The target is a Spy/CpxP family protein refolding chaperone from a Verrucomicrobiota bacterium.

Target sequence: MKWIPLLVCAAALTGFSTLNAQTPSPSASGSESAETGEHHHGWRHHEFGFFLKQLNLTDAQKQQVKQYFSDNKQAFKTNMLNMLKAKQAVDSAIEKNPSDESTIRSLSANVASAVTDLSAQRAKFAAFLQSILTPEQKQTLIALQQKRDAKLQEHITRMSEAQPGS

Starting design, an 86-residue minibinder and the first reference: GDDDGDEDVEDIIELFEELIESGDEDTFAELIEKIRQIKNREEIEKVIDAFIKMIDNFDDDEIYALFSHPALDVLLKLLSKSDDDD

Predicted starting complex, target first:
Amino acid sequence: MKWIPLLVCAAALTGFSTLNAQTPSPSASGSESAETGEHHHGWRHHEFGFFLKQLNLTDAQKQQVKQYFSDNKQAFKTNMLNMLKAKQAVDSAIEKNPSDESTIRSLSANVASAVTDLSAQRAKFAAFLQSILTPEQKQTLIALQQKRDAKLQEHITRMSEAQPGS
Amino acid sequence: GDDDGDEDVEDIIELFEELIESGDEDTFAELIEKIRQIKNREEIEKVIDAFIKMIDNFDDDEIYALFSHPALDVLLKLLSKSDDDD
């Protein structure tokens, strides 16, 4: 498995399914977009992401999620930073000697390894969530994931077809 | 030009912060499109440097939001910019 499309990784990064693409989602319209207040911002309520908030987690489930994150947050932060720094190393190597394909390929493998580790971290979190969620919460999570995936796929399709040439 | 480059980096960072807060799919799509439109390595490197600095300074709540949120896909998209410079 050499190349995983970013969108497949994105779906896996929220990590809630074995089969995200099976069920068509009816789109929910009418979200009240936040106005562009462009302050940075009073999002101090970020105990969980918006998707997790919609699951109506019990207090016990919230504590389990917080404990899981507390146990894994440092590895996640380190891995994200390593990924970005590995990208810088690739770009620097290209700048210094673009003909050195062997070095550039080796450094690029470090980026791919970091992406793989992040994907595994997200899959592990998804498995943890499934272990604590009720069947109804799991169905809600699948529906939310499918809605996001469908919307993202629409954007990708439009970008692919929006290059008519000329 | 040069001012536009710096404003683009700031716009990307602000959109990323908004995405972490809201999870809004239109914000995500806008941010991905801005990253796709980056045309040169200096601008890519400035954006990567800004993300490193921002994430390095994130507190636990901010890392938690990123961990559980699709915004990580923005970072993954940024990684592909130099590898696909064709």
């Amino acid at each position: 498995m050499k190349w995983i499309p970013l969108l497949v990784c994105a779906a896996a990064l929220t990590g809630f399914s074995t089969l995200n693409a099976q069920t068509p989602s009816p789109s929910a319209s009418g979200s009240e977009s936040a106005e562009t207040g462009e302050h940075h911002h009073g999002w101090r309520h970020h105990e969980f992401g918006f998707f997790l908030k919609q699951l109506n987690l019990t207090d016990a489930q919230k504590q389990q999620v917080k404990q899981y994150f507390s146990d894994n947050k440092q590895a996640f932060k380190t891995n994200m930073l390593n990924m970005l720094k590995a990208k810088q190393a690739v770009d620097s190597a290209i700048e210094k000697n673009p003909s050195d394909e062997s070095t550039i390929r080796s450094l690029s493998a470090n980026v791919a390894s970091a992406v793989t580790d992040l994907s595994a971290q997200r899959a592990k979190f998804a498995a943890f969530l499934q272990s604590i969620l009720t069947p109804e919460q799991k169905q809600t999570l699948i529906a939310l994931q499918q809605k996001r995936d469908a919307k993202l796929q629409e954007h990708i399709t439009r970008m692919s077809e929006a290059q008519p040439g000329s | 030009g040069d001012d536009d480059g710096d404003e683009d980096v700031e716009d990307i960072i602000e959109l990323f912060e908004e995405l972490i807060e809201s999870g809004d799919e239109d914000t995500f799509a806008e941010l991905i499109e801005k990253i796709r439109q980056i045309k040169n390595r200096e601008e890519i490197e400035k954006v990567i440097d800004a993300f490193i600095k921002m994430i390095d300074n994130f507190d636990d709540d901010e890392i938690y939001a990123l961990f559980s949120h699709p915004a990580l896909d923005v970072l993954l998209k940024l990684l592909s910019k130099s590898d696909d410079d064709d």

Every structure and binding outcome here is a computed estimate, not a measurement, and would need experiments to confirm it.

Were the binder to carry L66Y and D73Y, how would it be predicted to fare against the target relative to the reference? L66, on helix 4, packs against the target's F76 and M80. D73, on helix 5, only grazes the target's C9 and L13.

Likely far worse than the reference, which stays as it is. The model finds no dependable placement for this candidate, so there are no new contacts to read. One plausible reason is that a tyrosine is bulkier and more polar than the leucine it replaces at 66, but the two swaps are not separated.

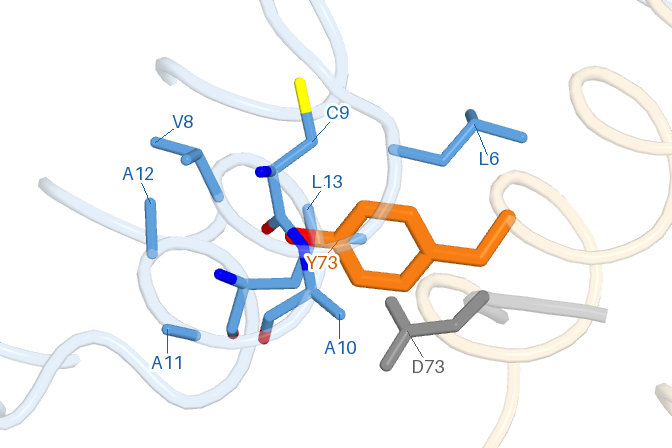
Close-up of D73Y, the variant laid onto the earlier design's pose, with the old side chain gray, the new one orange and target residues including L6, C9 and L13 blue. Each close-up shows one of several predicted models, with close polar atoms joined by dashes; the discussion ignores those that don't recur across predictions.

Can you please tell me, is the candidate with I52R and E62L predicted to be better, worse, or the same as the reference for binding the target? I52 sits on helix 3 against the target's L84, K85 and Q88. E62, on helix 4, has no steady contact with the target.

Far worse, by prediction, and the reference is unchanged. Again the complex cannot be placed with confidence. I52R probably matters, since it puts a positive charge where a greasy side chain met L84, with the target's own positive K85 close by.

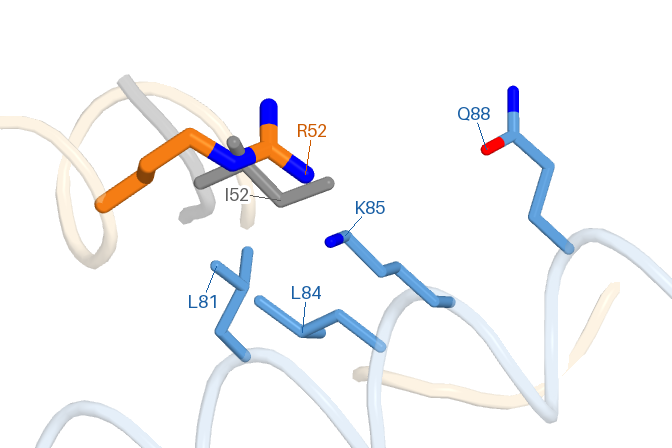
Close-up of I52R with the target's L81, L84, K85 and Q88.

Is a candidate with E21L, D56E, F67Y and L79F worth synthesizing if the goal is tighter predicted binding? E21, on helix 1, lightly touches the target's W43. D56, on helix 3, makes a backbone H-bond to K77 of the target. F67, on helix 4, packs among the target's Y68, F69, F76 and F125, and L79, on helix 5, lies against its M83, K87 and V111.

No, it probably binds far worse, and none of the four is kept. No trustworthy pose emerges. F67Y adds a polar hydroxyl in a greasy, aromatic setting, and L79F adds bulk. Either could hurt, but four swaps at once leave the cause open.

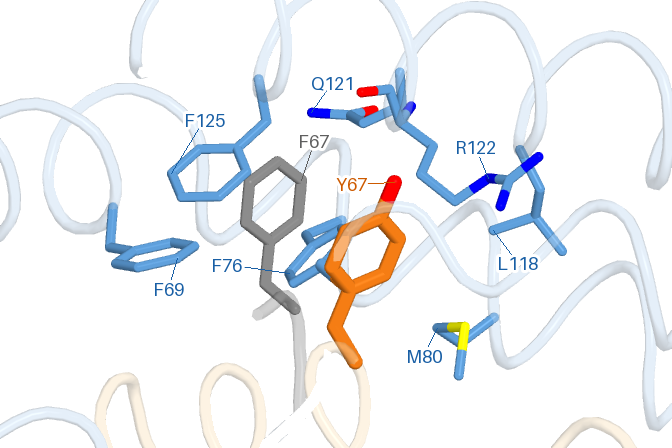
Close-up of F67Y with target residues including F69, F76, M80 and F125.

Is the candidate with R41K and L66F worth pursuing for predicted binding? R41, on helix 3, packs on the target's I94. L66 is the helix 4 leucine resting on the target's F76 and M80.

No, it is predicted to bind far worse, so the reference holds. The model cannot settle on a pose. R41K keeps the positive charge and L66F stays greasy, so neither property explains the drop. The larger ring at 66 may simply fit poorly, though R41K could share the blame.

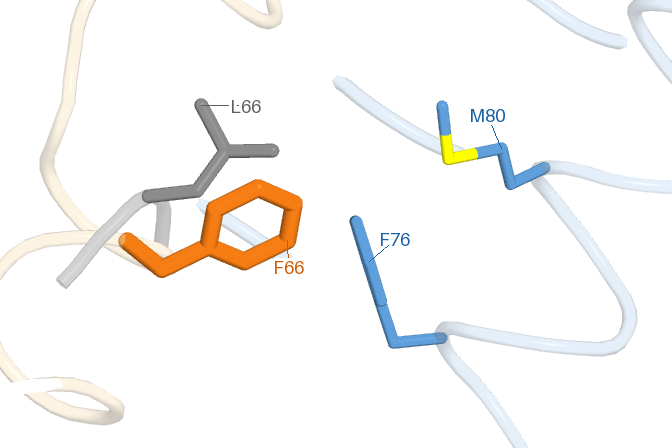
Close-up of L66F with the target's F76 and M80.

Suppose the binder carries I44A and D49S: how would it be expected to fare relative to the reference? Both positions are on helix 3. I44 brushes the target's K87 and D91, while D49 makes an H-bond to its Q88.

Likely worse than the reference, which stays in place. S49 still makes an H-bond to Q88, but A44 has no steady contact with the target. The pose also shifts: the binder's D56 gains a salt bridge with K77 of the target, and its A29 loses its packing on H155. Alanine's shorter reach at 44 may be part of the reason.

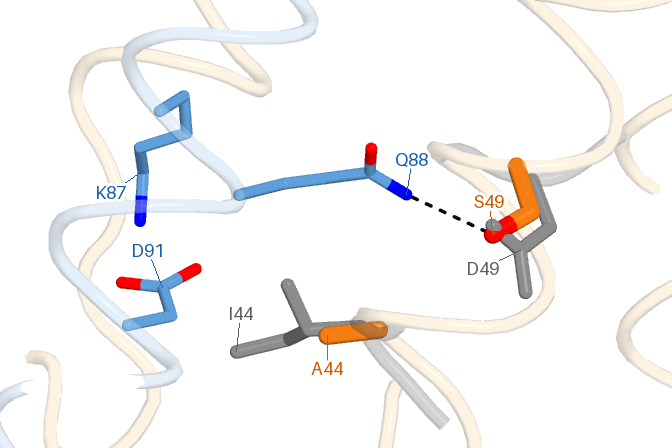
Close-up of D49S and I44A with the target's K87, Q88 and D91.

Can you please tell me, is the candidate with E45Q and S68V predicted to be better, worse, or the same for binding the target? E45, on helix 3, sits close to the target's E95, a residue of like charge. S68, near the end of helix 4, lightly touches the target's G49 and F125.

Better, by prediction, and both swaps are carried forward. Q45 now makes an H-bond to E95 and packs on D91. V68 touches F16, G49, L52 and F125, all lightly. The pose shifts, and the binder's D26 gains a salt bridge with K151 of the target. Removing the repulsion between two acids is a likely contributor, though the pair was tried together.

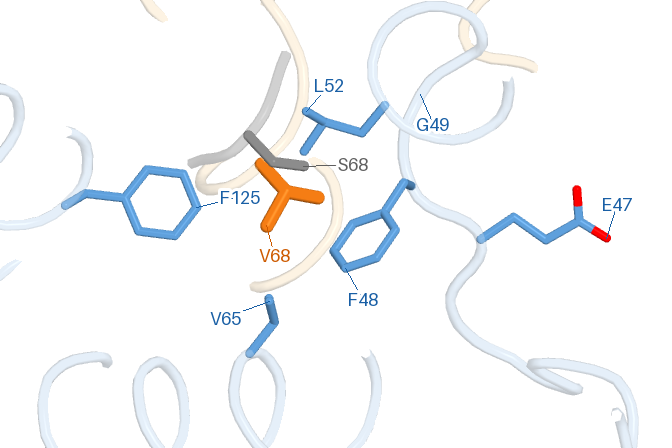
Close-up of S68V with target residues including F48, G49, L52 and F125.

Is a candidate with I48H and L75N worth synthesizing for tighter predicted binding? I48, on helix 3, packs on the target's L84 and K87. L75, on helix 5, packs on its M80.

No, it probably binds far worse, and the reference is kept. No reliable pose comes back. Both swaps replace a greasy side chain with a polar one, which suits neither L84 nor M80, so lost hydrophobic contact is a reasonable guess.

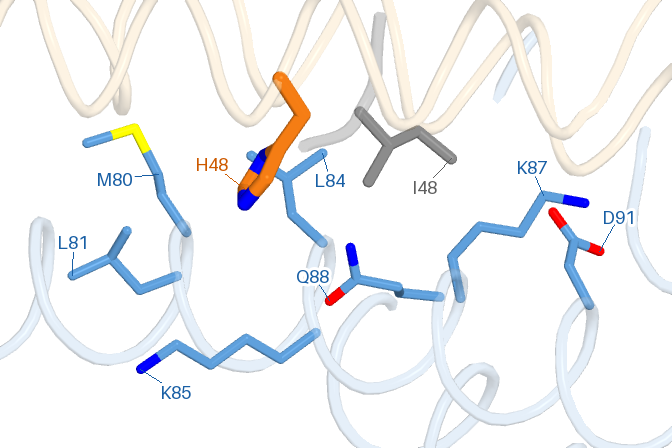
Close-up of I48H, the variant laid onto the earlier design's pose, with target residues including L84, K87 and Q88.

Is the candidate with E62S and P70K worth pursuing for predicted binding? E62, on helix 4, still has no steady contact. P70, at the start of helix 5, lies lightly against the target's R122 and R148.

No, it is expected to bind far worse, so nothing is carried forward. The modelled complex is too uncertain to read. P70K trades a compact, nonpolar residue for a polar one, and here also sets a positive charge near two arginines, which may be what hurts.

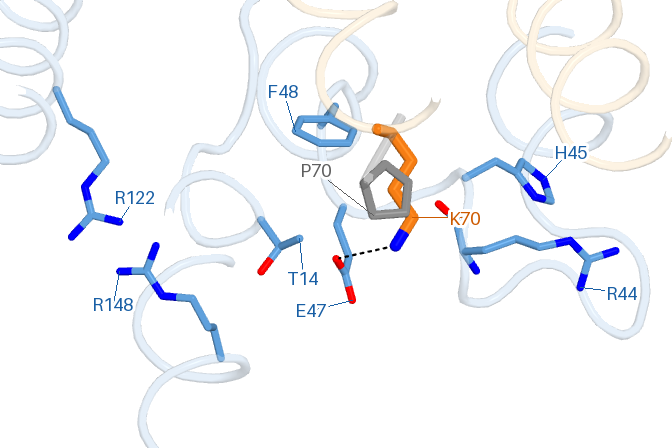
Close-up of P70K with target residues including F48, R122 and R148.

Were the binder to carry F28E, Y64M, L76I and L79V, how would it be predicted to fare against the target relative to the reference? F28, on helix 2, barely reaches the target's R148. Y64, on helix 4, packs on W43, F48 and F69. L76 and L79, both on helix 5, pack on M83, and L79 also meets K87.

Likely better than the reference, and all four swaps are kept. E28 forms a salt bridge with R148 and packs on L152. M64 keeps F48 and F69 but leaves W43, which the binder's I20 and E21 now meet as the pose shifts. I76 adds V115 and L118, and V79 adds L84 and V111. Opposite charges at E28 and R148 offer one likely reason, but no single swap can be credited.

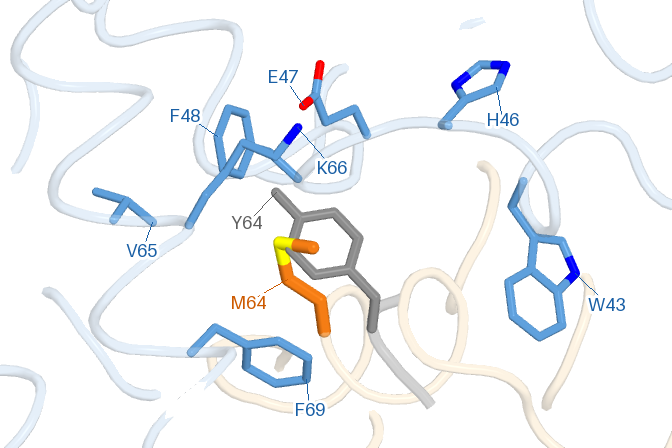
Close-up of Y64M with target residues including W43, F48 and F69.

Can you please tell me, is the candidate with D49A and A65I predicted to be better, worse, or the same as the reference? D49, on helix 3, now only grazes the target's Q88. A65, on helix 4, packs on the target's W43.

Better, by prediction, and both swaps join the reference. A49 touches Q88 as lightly as before, while I65 packs on W43 and also G49. Elsewhere, the binder's E25 gains a salt bridge with R148. The larger greasy side chain beside W43 probably helps, though D49A came with it.

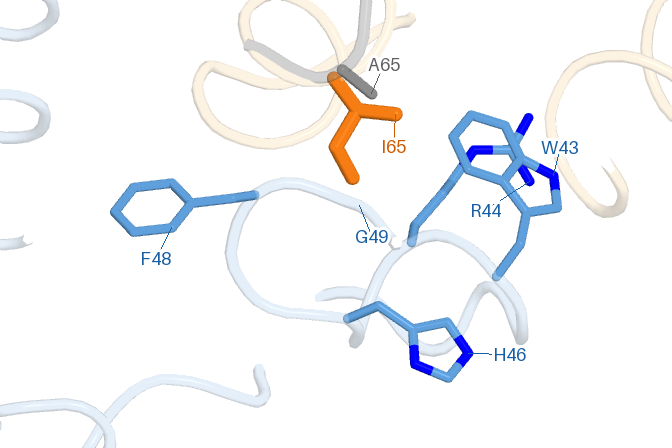
Close-up of A65I with target residues including W43, F48 and G49.

Is a candidate with D26E, I55V, L66A and H69N worth synthesizing if tighter predicted binding is the goal? D26, on helix 2, lightly touches the target's H155. I55, on helix 3, packs on L81, and L66, on helix 4, on M80. H69, in the loop before helix 5, brushes F51 and R122.

No, it probably binds far worse, and the reference stands. The prediction offers no firm pose. I55V and L66A both trim greasy side chains that pack on the target, so lost hydrophobic contact is plausible, with the share of each swap unknown.

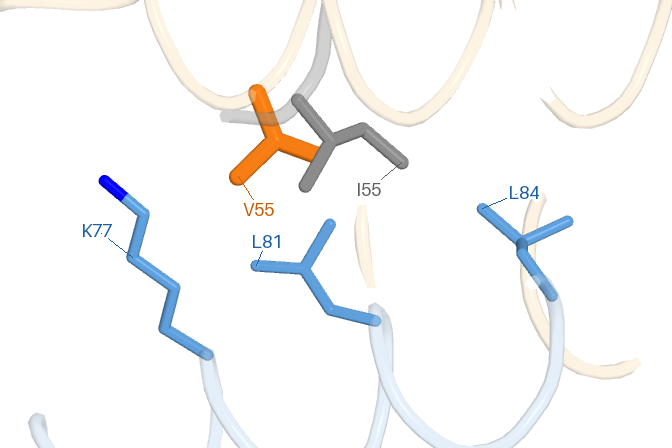
Close-up of I55V, the variant laid onto the earlier design's pose, with the target's K77, L81 and L84.

Is the candidate with F58N and L78W worth pursuing for predicted binding? F58, in the loop between helices 3 and 4, packs on the target's W43 and makes a backbone H-bond to its K77. L78, on helix 5, barely touches K87.

No, it is predicted to bind far worse, and neither swap is kept. N58 loses W43, and its backbone H-bond goes to K73 instead. W78 finds no steady contact. The pose shifts, and the binder's E25 loses its salt bridge with R148. Asparagine is a small, polar stand-in for a ring beside W43, which may explain part of the drop.

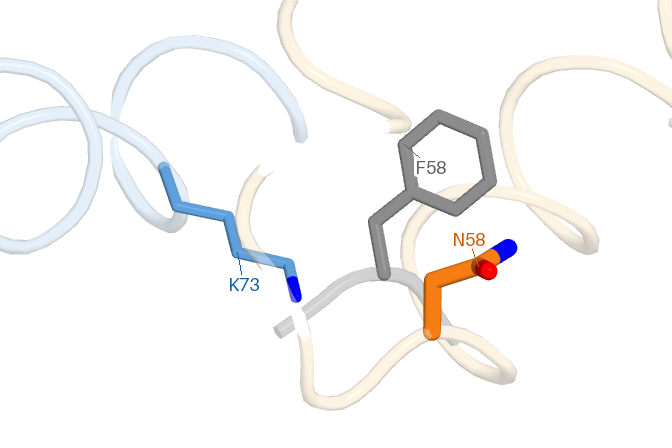
Close-up of F58N, the old binder laid onto the new pose, with the target's K73.

Were the binder to carry E17L, I32L, D73E and L75I, how would it be expected to fare relative to the reference? E17, on helix 1, has no steady contact. I32, on helix 2, packs on the target's L152 and I156. On helix 5, D73 holds a salt bridge with R122 and L75 grazes M83.

Likely far worse than the reference, which remains. The binder settles in a different pose. L32 leaves L152 and I156 and barely touches W43, and L17 still touches nothing steadily. E73 keeps its salt bridge and packs on F48, while I75 gains M80 and L118 and packs more firmly on M83. Apart from E17L, the swaps preserve charge or greasiness, and the contacts don't fully explain so large a drop.

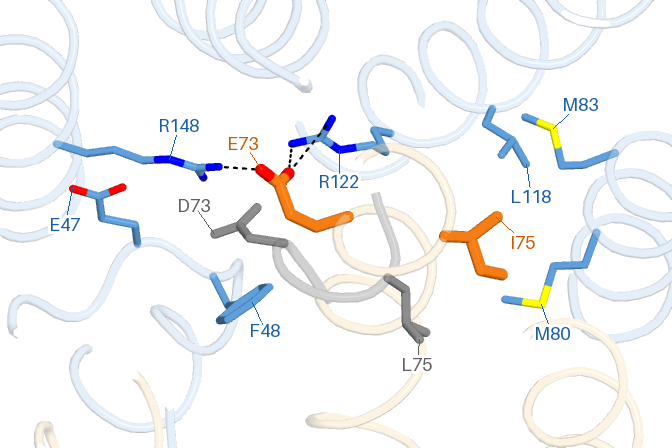
Close-up of D73E and L75I, the old binder laid onto the new pose, with target residues including F48, M83, L118 and R122.

Can you please tell me, is the candidate with I44Q and K77A predicted to be better, worse, or the same for binding the target? I44, on helix 3, lightly touches the target's K87 and D91. The binder's K77, on helix 5, packs on W3 of the target.

About the same, by prediction, so the reference is left alone. Q44 makes an H-bond to D91, and A77 packs on W3 and L6. Against that, the binder's G23 loses its backbone H-bond to R148. Small gains and a loss may roughly cancel.

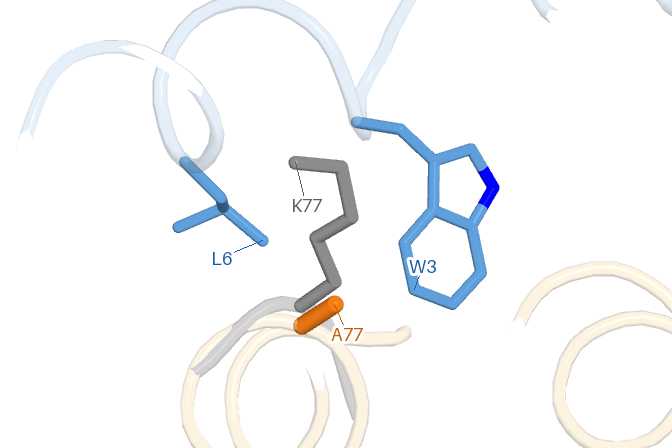
Close-up of K77A with the target's W3 and L6.

Is a candidate with R41Q and P70T worth synthesizing if the goal is tighter predicted binding? R41, on helix 3, packs on the target's D91 and I94. P70, at the start of helix 5, now packs on T14, F51 and R148.

No, it probably binds far worse, and neither swap is carried forward. Q41 keeps D91 and makes an H-bond to K87, but loses I94. T70 has no steady contact, and the binder's E25 loses its salt bridge with R148 as the pose shifts. Losing the nonpolar proline's packing is a likely factor, as is losing R41's positive charge beside D91.

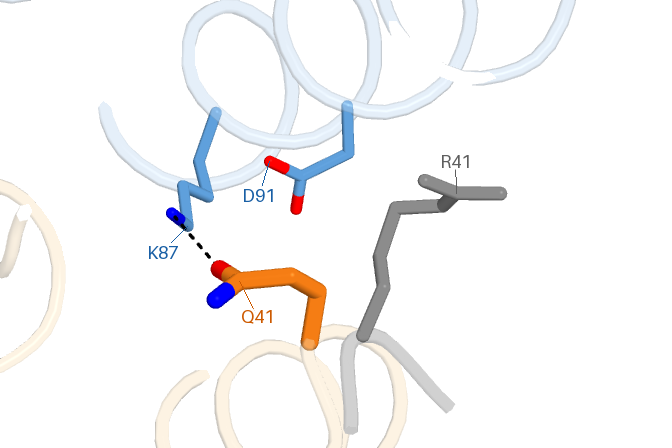
Close-up of R41Q, the old binder laid onto the new pose, with the target's K87 and D91.

The overall best is therefore the reference set by D49A and A65I, which also carries E45Q, S68V, F28E, Y64M, L76I and L79V. It is predicted to bind far better than the starting design.

Final design: GDDDGDEDVEDIIELFEELIESGDEDTEAELIEKIRQIKNREEIQKVIAAFIKMIDNFDDDEIMILFVHPALDVLIKLVSKSDDDD

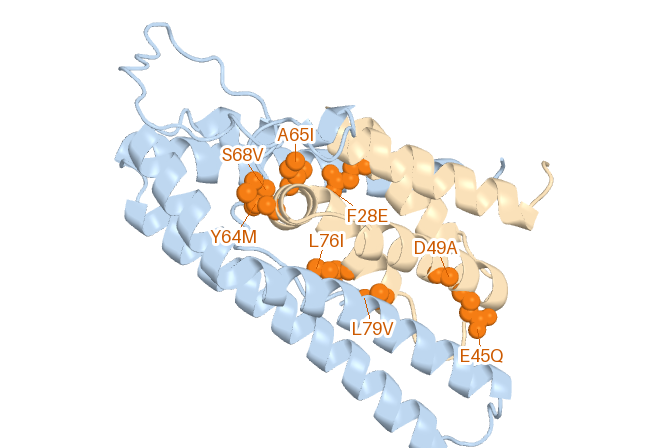
The whole final complex, with the target pale blue, the binder pale orange and the side chains that differ from the start shown as orange spheres.

What does this target want from a binder? The predictions favor a greasy core flanked by well-matched charges. On helix 3, I48, I52 and I55 meet L81, L84 and the carbon-rich parts of K85 and K87, and they call for hydrophobic side chains; candidates with arginine at 52 or histidine at 48 are predicted to do far worse. On helices 4 and 5, L66, F67, L72, I76 and V79 do similar work around F76, M80, M83 and L118. Position 66 seems to want leucine itself, since tyrosine, phenylalanine and alanine all appear in far worse candidates, though never alone. F58 and I65 cover W43, where greasy bulk looks useful, and P70 is best left as proline.

Around that core, acids suit the target's basic residues: E25 and E28 face R148, D60 faces K73 and D73 faces R122. Beside the acidic D91 and E95, the predictions favor R41 and a neutral Q45 over another acid. Positions 44 and 49 give mixed signals: I44A and D49S together look worse, yet I44Q comes in a candidate that holds level and D49A in one that improves. What to avoid is polar or charged side chains in the core, like charges face to face, and changes of size where the packing is already close. Since every candidate combines swaps, these remain leads to test one at a time.